The target is a tetratrico peptide repeat group 5 domain-containing protein from Pandoraea.

Target sequence: MRQDDIHPGAFARPGSRQAPSNSHFPAIDGPIDPHALAHAHALHAANDLEGAAQAFAAICRALPADATAYKAFGYVLCQLGDYRNAIAPLMVAVTREYGNPEPLYFAALCMQQIGDVRTAREMAVDALEMVRCSDRRSSLDLDLSLTRLLDAL

Starting minibinder: MSEAQRKKLAALERLLRVHEEFSGPAIKEFVVKNKGFTPEKEQEYKEQFEEVAEILREMIKAV

Predicted complex (target, then binder):
Amino acid sequence: MRQDDIHPGAFARPGSRQAPSNSHFPAIDGPIDPHALAHAHALHAANDLEGAAQAFAAICRALPADATAYKAFGYVLCQLGDYRNAIAPLMVAVTREYGNPEPLYFAALCMQQIGDVRTAREMAVDALEMVRCSDRRSSLDLDLSLTRLLDAL
Amino acid sequence: MSEAQRKKLAALERLLRVHEEFSGPAIKEFVVKNKGFTPEKEQEYKEQFEEVAEILREMIKAV
Repeated sequence: MRQDDIHPGAFARPGSRQAPSNSHFPAIDGPIDPHALAHAHALHAANDLEGAAQAFAAICRALPADATAYKAFGYVLCQLGDYRNAIAPLMVAVTREYGNPEPLYFAALCMQQIGDVRTAREMAVDALEMVRCSDRRSSLDLDLSLTRLLDAL
Repeated sequence: MSEAQRKKLAALERLLRVHEEFSGPAIKEFVVKNKGFTPEKEQEYKEQFEEVAEILREMIKAV
């Protein structure tokens, strides 16, 4: 799971000078690299979907209450076509930030791809209700996306 | 109960049903596919599944 556990460079070469030059502190390791989220997003922006999925999964493990990371992880799994594995992280995201239609929309897409059209339609209706009861201007593109999904089901 | 409350209750009950029907099997499939998981990681996923269900049940009661 962790990269350093399966790293080919497991042969210990003490004194590798290149890695320590990026640290201003004695090697204090918290549960997560403070740049981990930016790194995961950079992998996603570079279209390294497998790398992004691994990075977001690590963030979700380190920050189990972070709805944003679960949403991103589920979305990347959808992009990889791993629809079954995307459902659980998306349900965490929906529940931890109830009222946000975006992870529910992604879950509906996953259900469509799995072939559960009835569940996909029901979830899309729920997400659309969230959009239309919201005053958020950023919801306009999601209304269109949900409407198109419902028309295709 | 108001129409808004009825719609919210229906949406929450649907989420709980979906979670129990699809997230549980997906978590089991994920754990099987990734046999390298420690018992601690497997337990963490099970706890998250139960926590989500409990949050949904609490929200249903609060409507």

Every structure and every effect on binding described here is computed rather than measured, and reflects how a prediction model judges the interface.

What does L56K, in the binder's second helix, do to the starting design? It is predicted to weaken binding greatly. Leu56 rests against the target's Thr95, whereas with lysine the binder cannot be placed reliably. A charged tip is probably a poor substitute for leucine's nonpolar surface here, and the change is dropped.

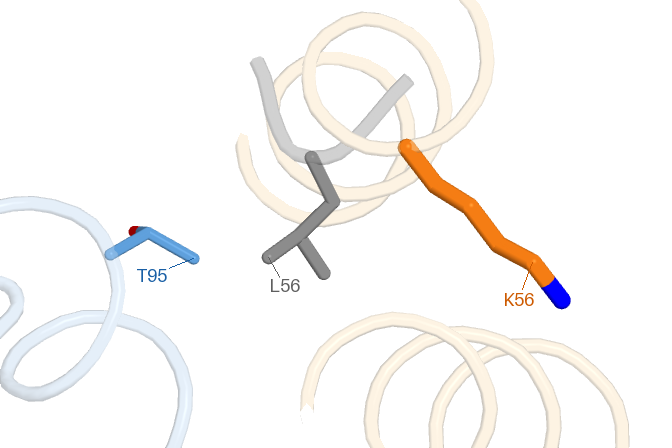
L56K is shown beside the target's Thr95, with the old side chain in gray, the new one in orange and target residues in blue. The close-ups each come from a single predicted structure, whose polar contacts are dashed; the discussion ignores those that don't recur across predictions.

How does L56N fare together with K8V in the first helix? The predicted effect is strongly negative. Lys8 originally lies against the target's Tyr98 and Leu56 against its Thr95, but this design has no dependable bound arrangement. Neither change can be blamed alone, although both designs with a polar residue at position 56 suggest a need for a nonpolar one. Neither change is kept.

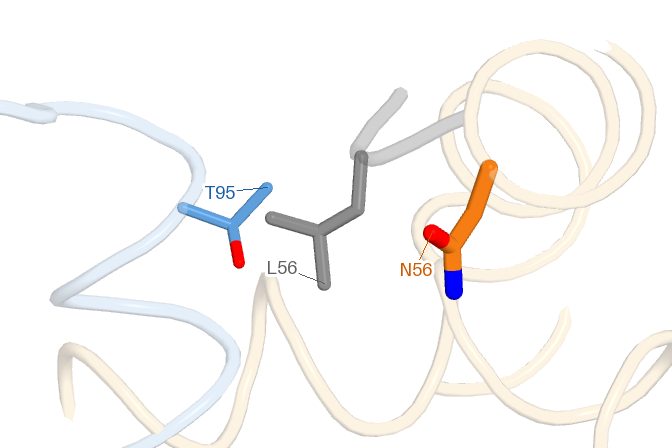
L56N appears near the target's Thr95, with the variant laid onto the earlier design's pose.

What happens when R14K exchanges one positive side chain for another in the first helix? The modelled interaction gets much weaker. Arg14 lies along the target's Glu122 and Asp126 and forms a salt bridge with the latter. Lysine keeps the bridge but loses the packing, and the binder shifts. Charge alone seems insufficient, perhaps because arginine's broad, flat end also supplies contact surface. Arg14 stays.

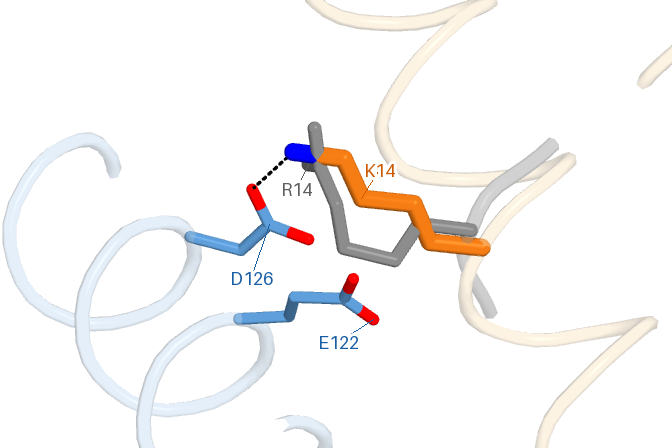
R14K is shown with the target's Glu122 and Asp126.

What comes of pairing V52E with I55L in the second helix? Together they are predicted to impair binding. Glu52 retains valine's contact with the target's Val92 and gains a salt bridge to its Arg96, but the binder's Glu51 loses its own bridge to that arginine. Ile55 sits against the target's Thr95, while Leu55 only grazes Thr95 and Arg96, and the binder moves. The pair may simply trade one bridge for another while loosening the fit, and both changes are discarded.

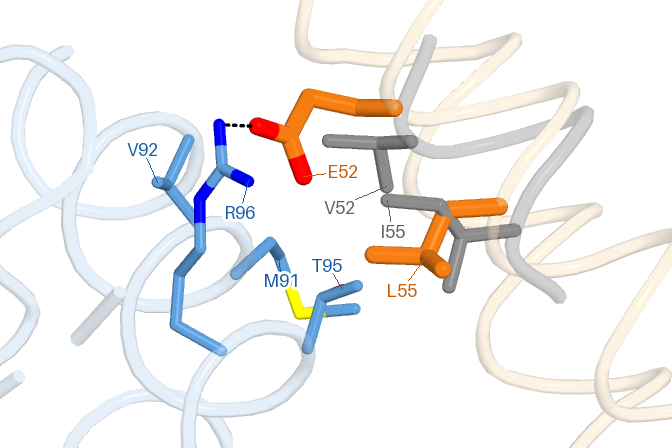
V52E and I55L are drawn among the target's Met91, Val92, Thr95 and Arg96.

How does the first helix take V18E? This change is predicted to be very harmful. Val18 touches the target's Met123, and with glutamate there is no trustworthy placement of the binder. Pressing a carboxylate against methionine would probably cost it water without providing an opposite charge, so valine remains.

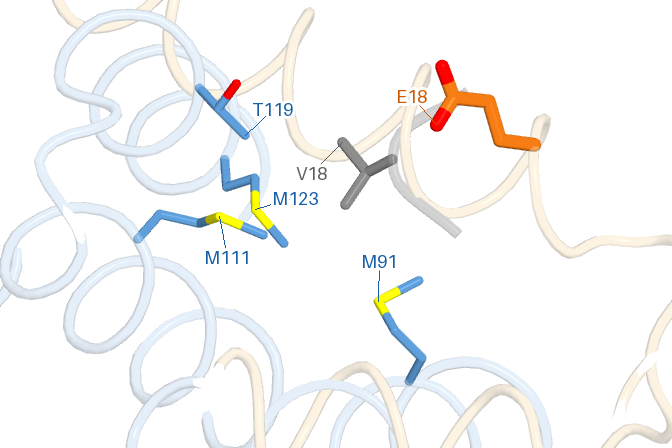
V18E is overlaid on the earlier design's pose, near the target's Met91, Met111, Thr119 and Met123.

What if V52Y puts an aromatic ring in the second helix? Binding is predicted to weaken sharply. Tyr52 keeps the contact with the target's Val92 and reaches its Tyr70, and the shifted binder brings Phe30 onto the target's Leu77 and Phe49 onto its Ala88. However, Leu15 leaves the target's Tyr98, and Glu51 loses its bridge to the target's Arg96. The ring appears to displace the binder at a cost the new contacts do not repay, and it is not kept.

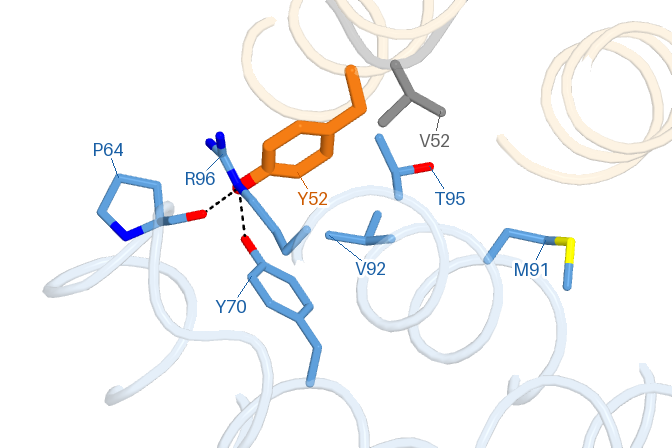
V52Y is shown with the target's Pro64, Tyr70, Met91, Val92, Thr95 and Arg96.

And what of a ring in the first helix, through R14F? The predicted effect is large and negative. Arg14 engages the target's Glu122 and Asp126, but the phenylalanine design yields no reliable complex. A neutral ring cannot form a salt bridge, so together with the lysine result this suggests that both arginine's charge and its shape matter. The starting sequence is still the best design so far.

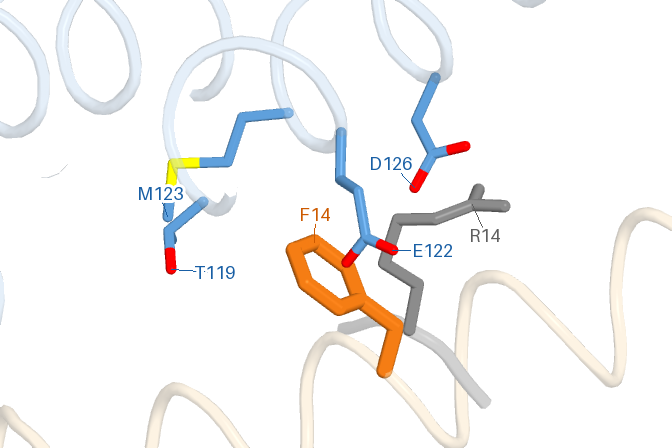
R14F appears beside the target's Thr119, Glu122, Met123 and Asp126.

What does P25R do, farther along the first helix? It is predicted to strengthen binding greatly. Pro25 has no consistent partner, while Arg25 lies against the target's Arg84 despite their like charges. The binder resettles, with His19 meeting the target's Met91, Phe22 its Arg84 and Phe30 its Phe73. Meanwhile, Lys7 loses its salt bridge to the target's Glu129, and Val18 parts from its Met123. Removing a proline may relax the helix, so the gain need not come from arginine itself. This becomes the best design so far.

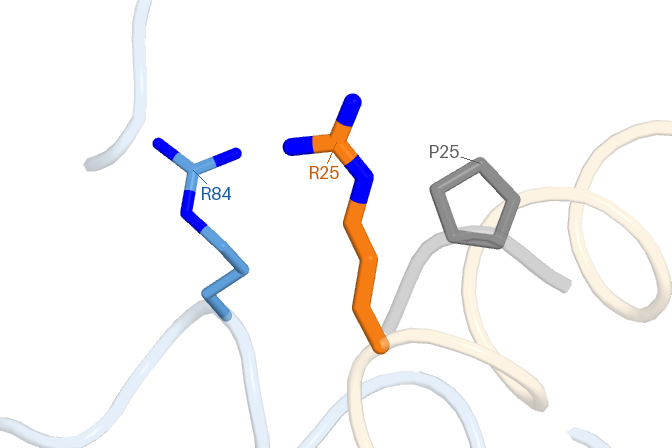
P25R is shown next to the target's Arg84.

With Arg25 in place, how does L15R in the same helix fare? The modelled interaction becomes far weaker. Leu15 nestles among the target's Met91, Val94 and Tyr98, and with arginine the binder's position is uncertain. This largely nonpolar patch probably cannot accommodate a long, charged side chain, and the change is set aside.

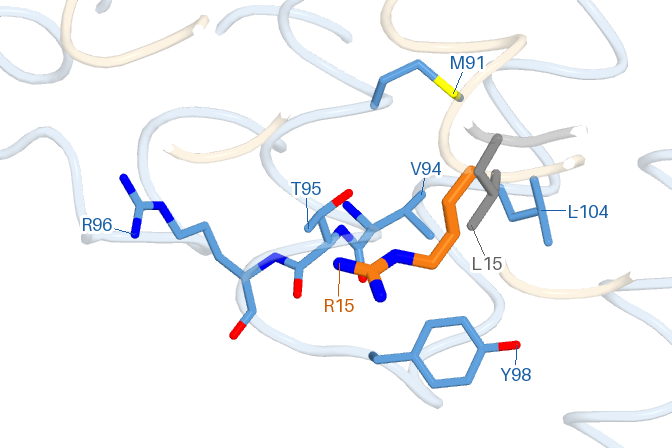
L15R is laid onto the earlier design's pose among the target's Met91, Val94, Thr95, Arg96, Tyr98 and Leu104.

What about L15I combined with K35P, in the loop between the helices? The pair is predicted to improve binding. Ile15 holds on to the target's Met91 and Val94 but gives up its Tyr98, and neither residue at position 35 makes a lasting target contact. Lys8 now meets that tyrosine, Lys7 regains its bridge to the target's Glu129 and Val18 returns to its Met123, although Glu44 leaves its Arg61. Isoleucine may seat the helix better, or proline may stiffen the loop, but their contributions cannot be separated. Both are carried forward.

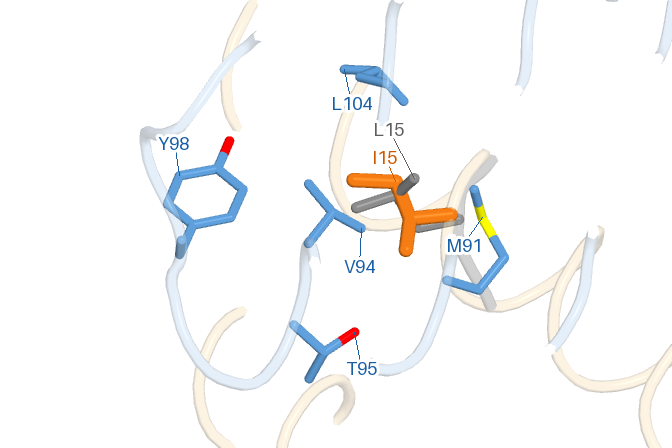
L15I is drawn with the target's Met91, Val94, Thr95, Tyr98 and Leu104.

What follows when Y45A shortens a side chain in the second helix? The predicted effect is positive. Tyr45 leans on the target's Arg61, whereas Ala45 has no regular contact, and the binder shifts. The lost contact does not explain the gain, though removing the ring might let the rest of the interface settle. Ala45 joins the best design so far.

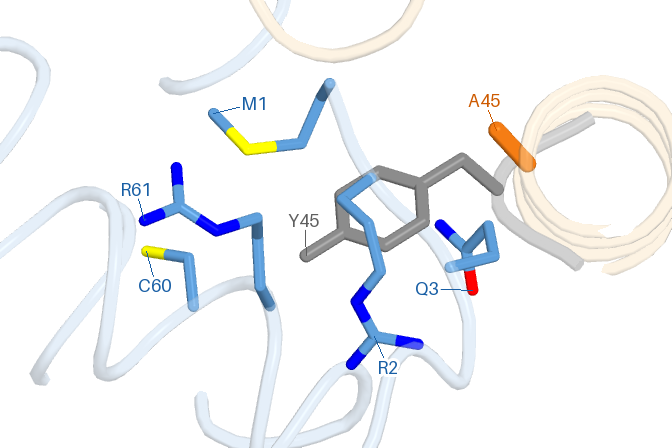
Y45A is shown with the target's Met1, Arg2, Gln3, Cys60 and Arg61.

How does the second helix respond to V52P? The change is predicted to be harmful. Proline touches the target's Val92 and Thr95 just as valine does, but the binder moves, separating Arg25 from the target's Arg84, Glu29 from its Asn85 and Phe30 from its Phe73. Proline lacks the backbone hydrogen used in helical hydrogen bonds, so a local distortion may spread to distant contacts. Val52 is retained.

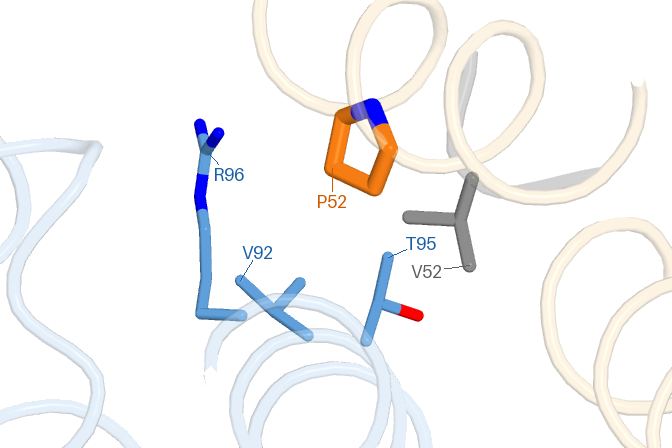
V52P appears beside the target's Val92, Thr95 and Arg96.

What is the effect of N34L in the loop? It is predicted to leave binding about the same. Asn34 only brushes the target's Arg61, while leucine settles against the target's Phe25. The added nonpolar contact apparently brings little net benefit, and the best design so far keeps asparagine.

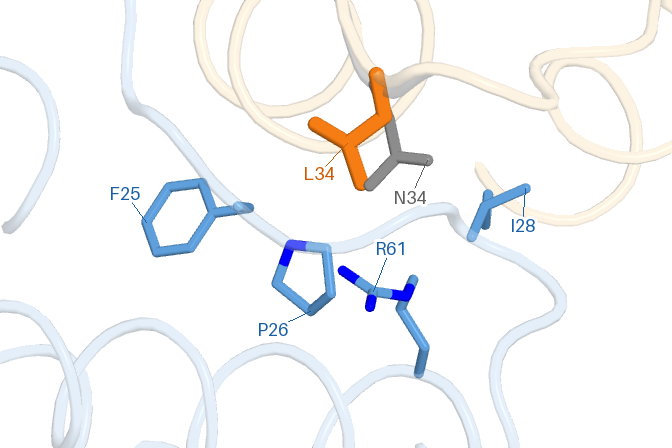
N34L is shown with the target's Phe25, Pro26, Ile28 and Arg61.

What do A11R in the first helix and P39E in the second do together? They are predicted to impair binding severely. Ala11 sits against the target's Asp126. Arginine keeps that contact, reaches the target's Met130, and forms a hydrogen bond with its Tyr98 and a salt bridge with its Glu129, while the binder's Lys7 loses its packing against that glutamate. Position 39 has no stable target contact either way. These contacts do not explain so large a loss, which could come from either change, and both are dropped.

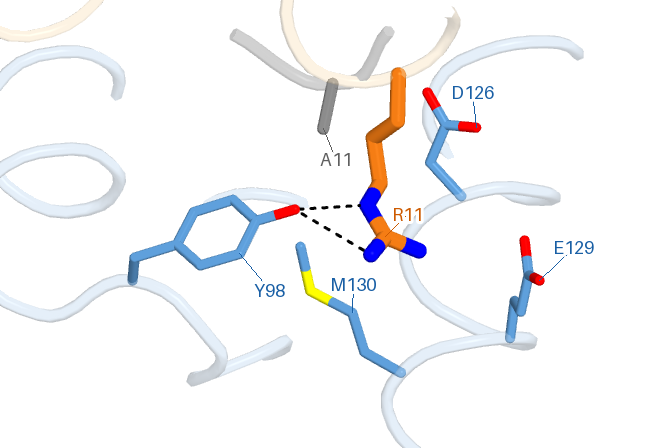
A11R is drawn with the target's Tyr98, Asp126, Glu129 and Met130.

What does I55T do in the second helix? It is predicted to be harmless, with no clear gain. Threonine rests on the target's Thr95 as isoleucine does, although the binder shifts. Both side chains branch close to the backbone, which may be enough to preserve the fit. Ile55 stays.

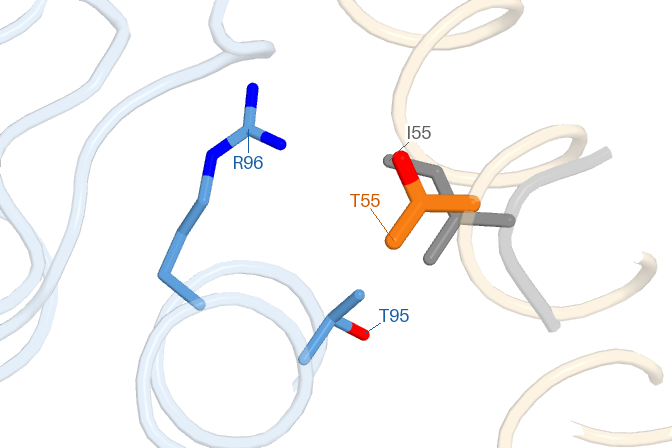
I55T appears next to the target's Thr95 and Arg96.

How does R17Y in the first helix turn out? The modelled interaction gets weaker. Arg17 lightly skims the target's Thr119 and Glu122, and tyrosine skims only Thr119. As the binder moves, Ile15 reaches the target's Tyr98 and Ser23 its Ala88, but Arg25, Glu29 and Phe30 come away from its Arg84, Asn85 and Phe73. A positive charge near Glu122 may help orient the helix even with little direct contact, and Arg17 is kept.

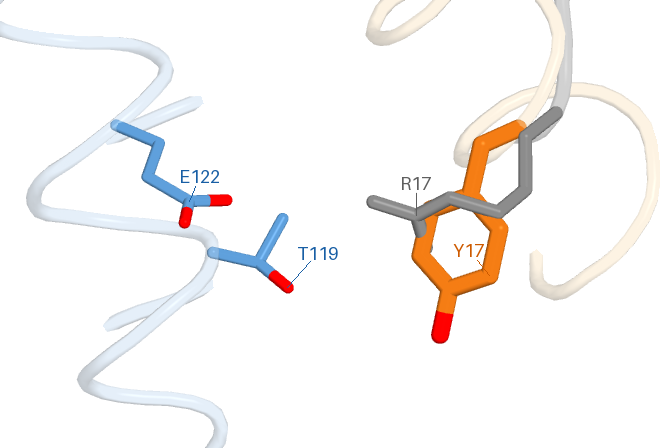
R17Y is shown beside the target's Thr119 and Glu122.

The best design overall carries L15I, P25R, K35P and Y45A, and is predicted to bind far more strongly than the start.

Final sequence: MSEAQRKKLAALERILRVHEEFSGRAIKEFVVKNPGFTPEKEQEAKEQFEEVAEILREMIKAV

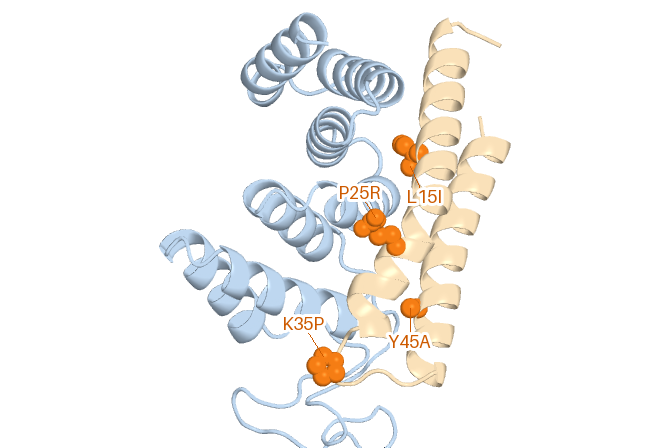
The whole final complex is shown with the target in pale blue, the binder in pale orange and the side chains that differ from the start as orange spheres.

For this target, the predictions favor a nonpolar binding face with charged partners around it. On the binder's first helix, Ile15, Val18 and Phe22 cover a patch that includes the target's Ile87, Met91, Val94, Met111 and Met123. On the second, compact Val52 and nonpolar Leu56 cover the target's Val92 and Thr95, while position 55 accepts isoleucine or threonine. Position 14 favors arginine over lysine or phenylalanine against the target's Glu122 and Asp126, and Lys7 and Glu51 pair with the target's Glu129 and Arg96.

The predictions also favor arginine over proline at binder position 25 and alanine over tyrosine at 45, with Arg25, Glu29 and Phe30 seated against the target's Arg84, Asn85 and Phe73. They disfavor the charged residues tried at 15, 18 and 56, and tyrosine or proline at 52. Added contacts alone do not promise stronger predicted binding, so each change is best judged by what happens across the whole interface.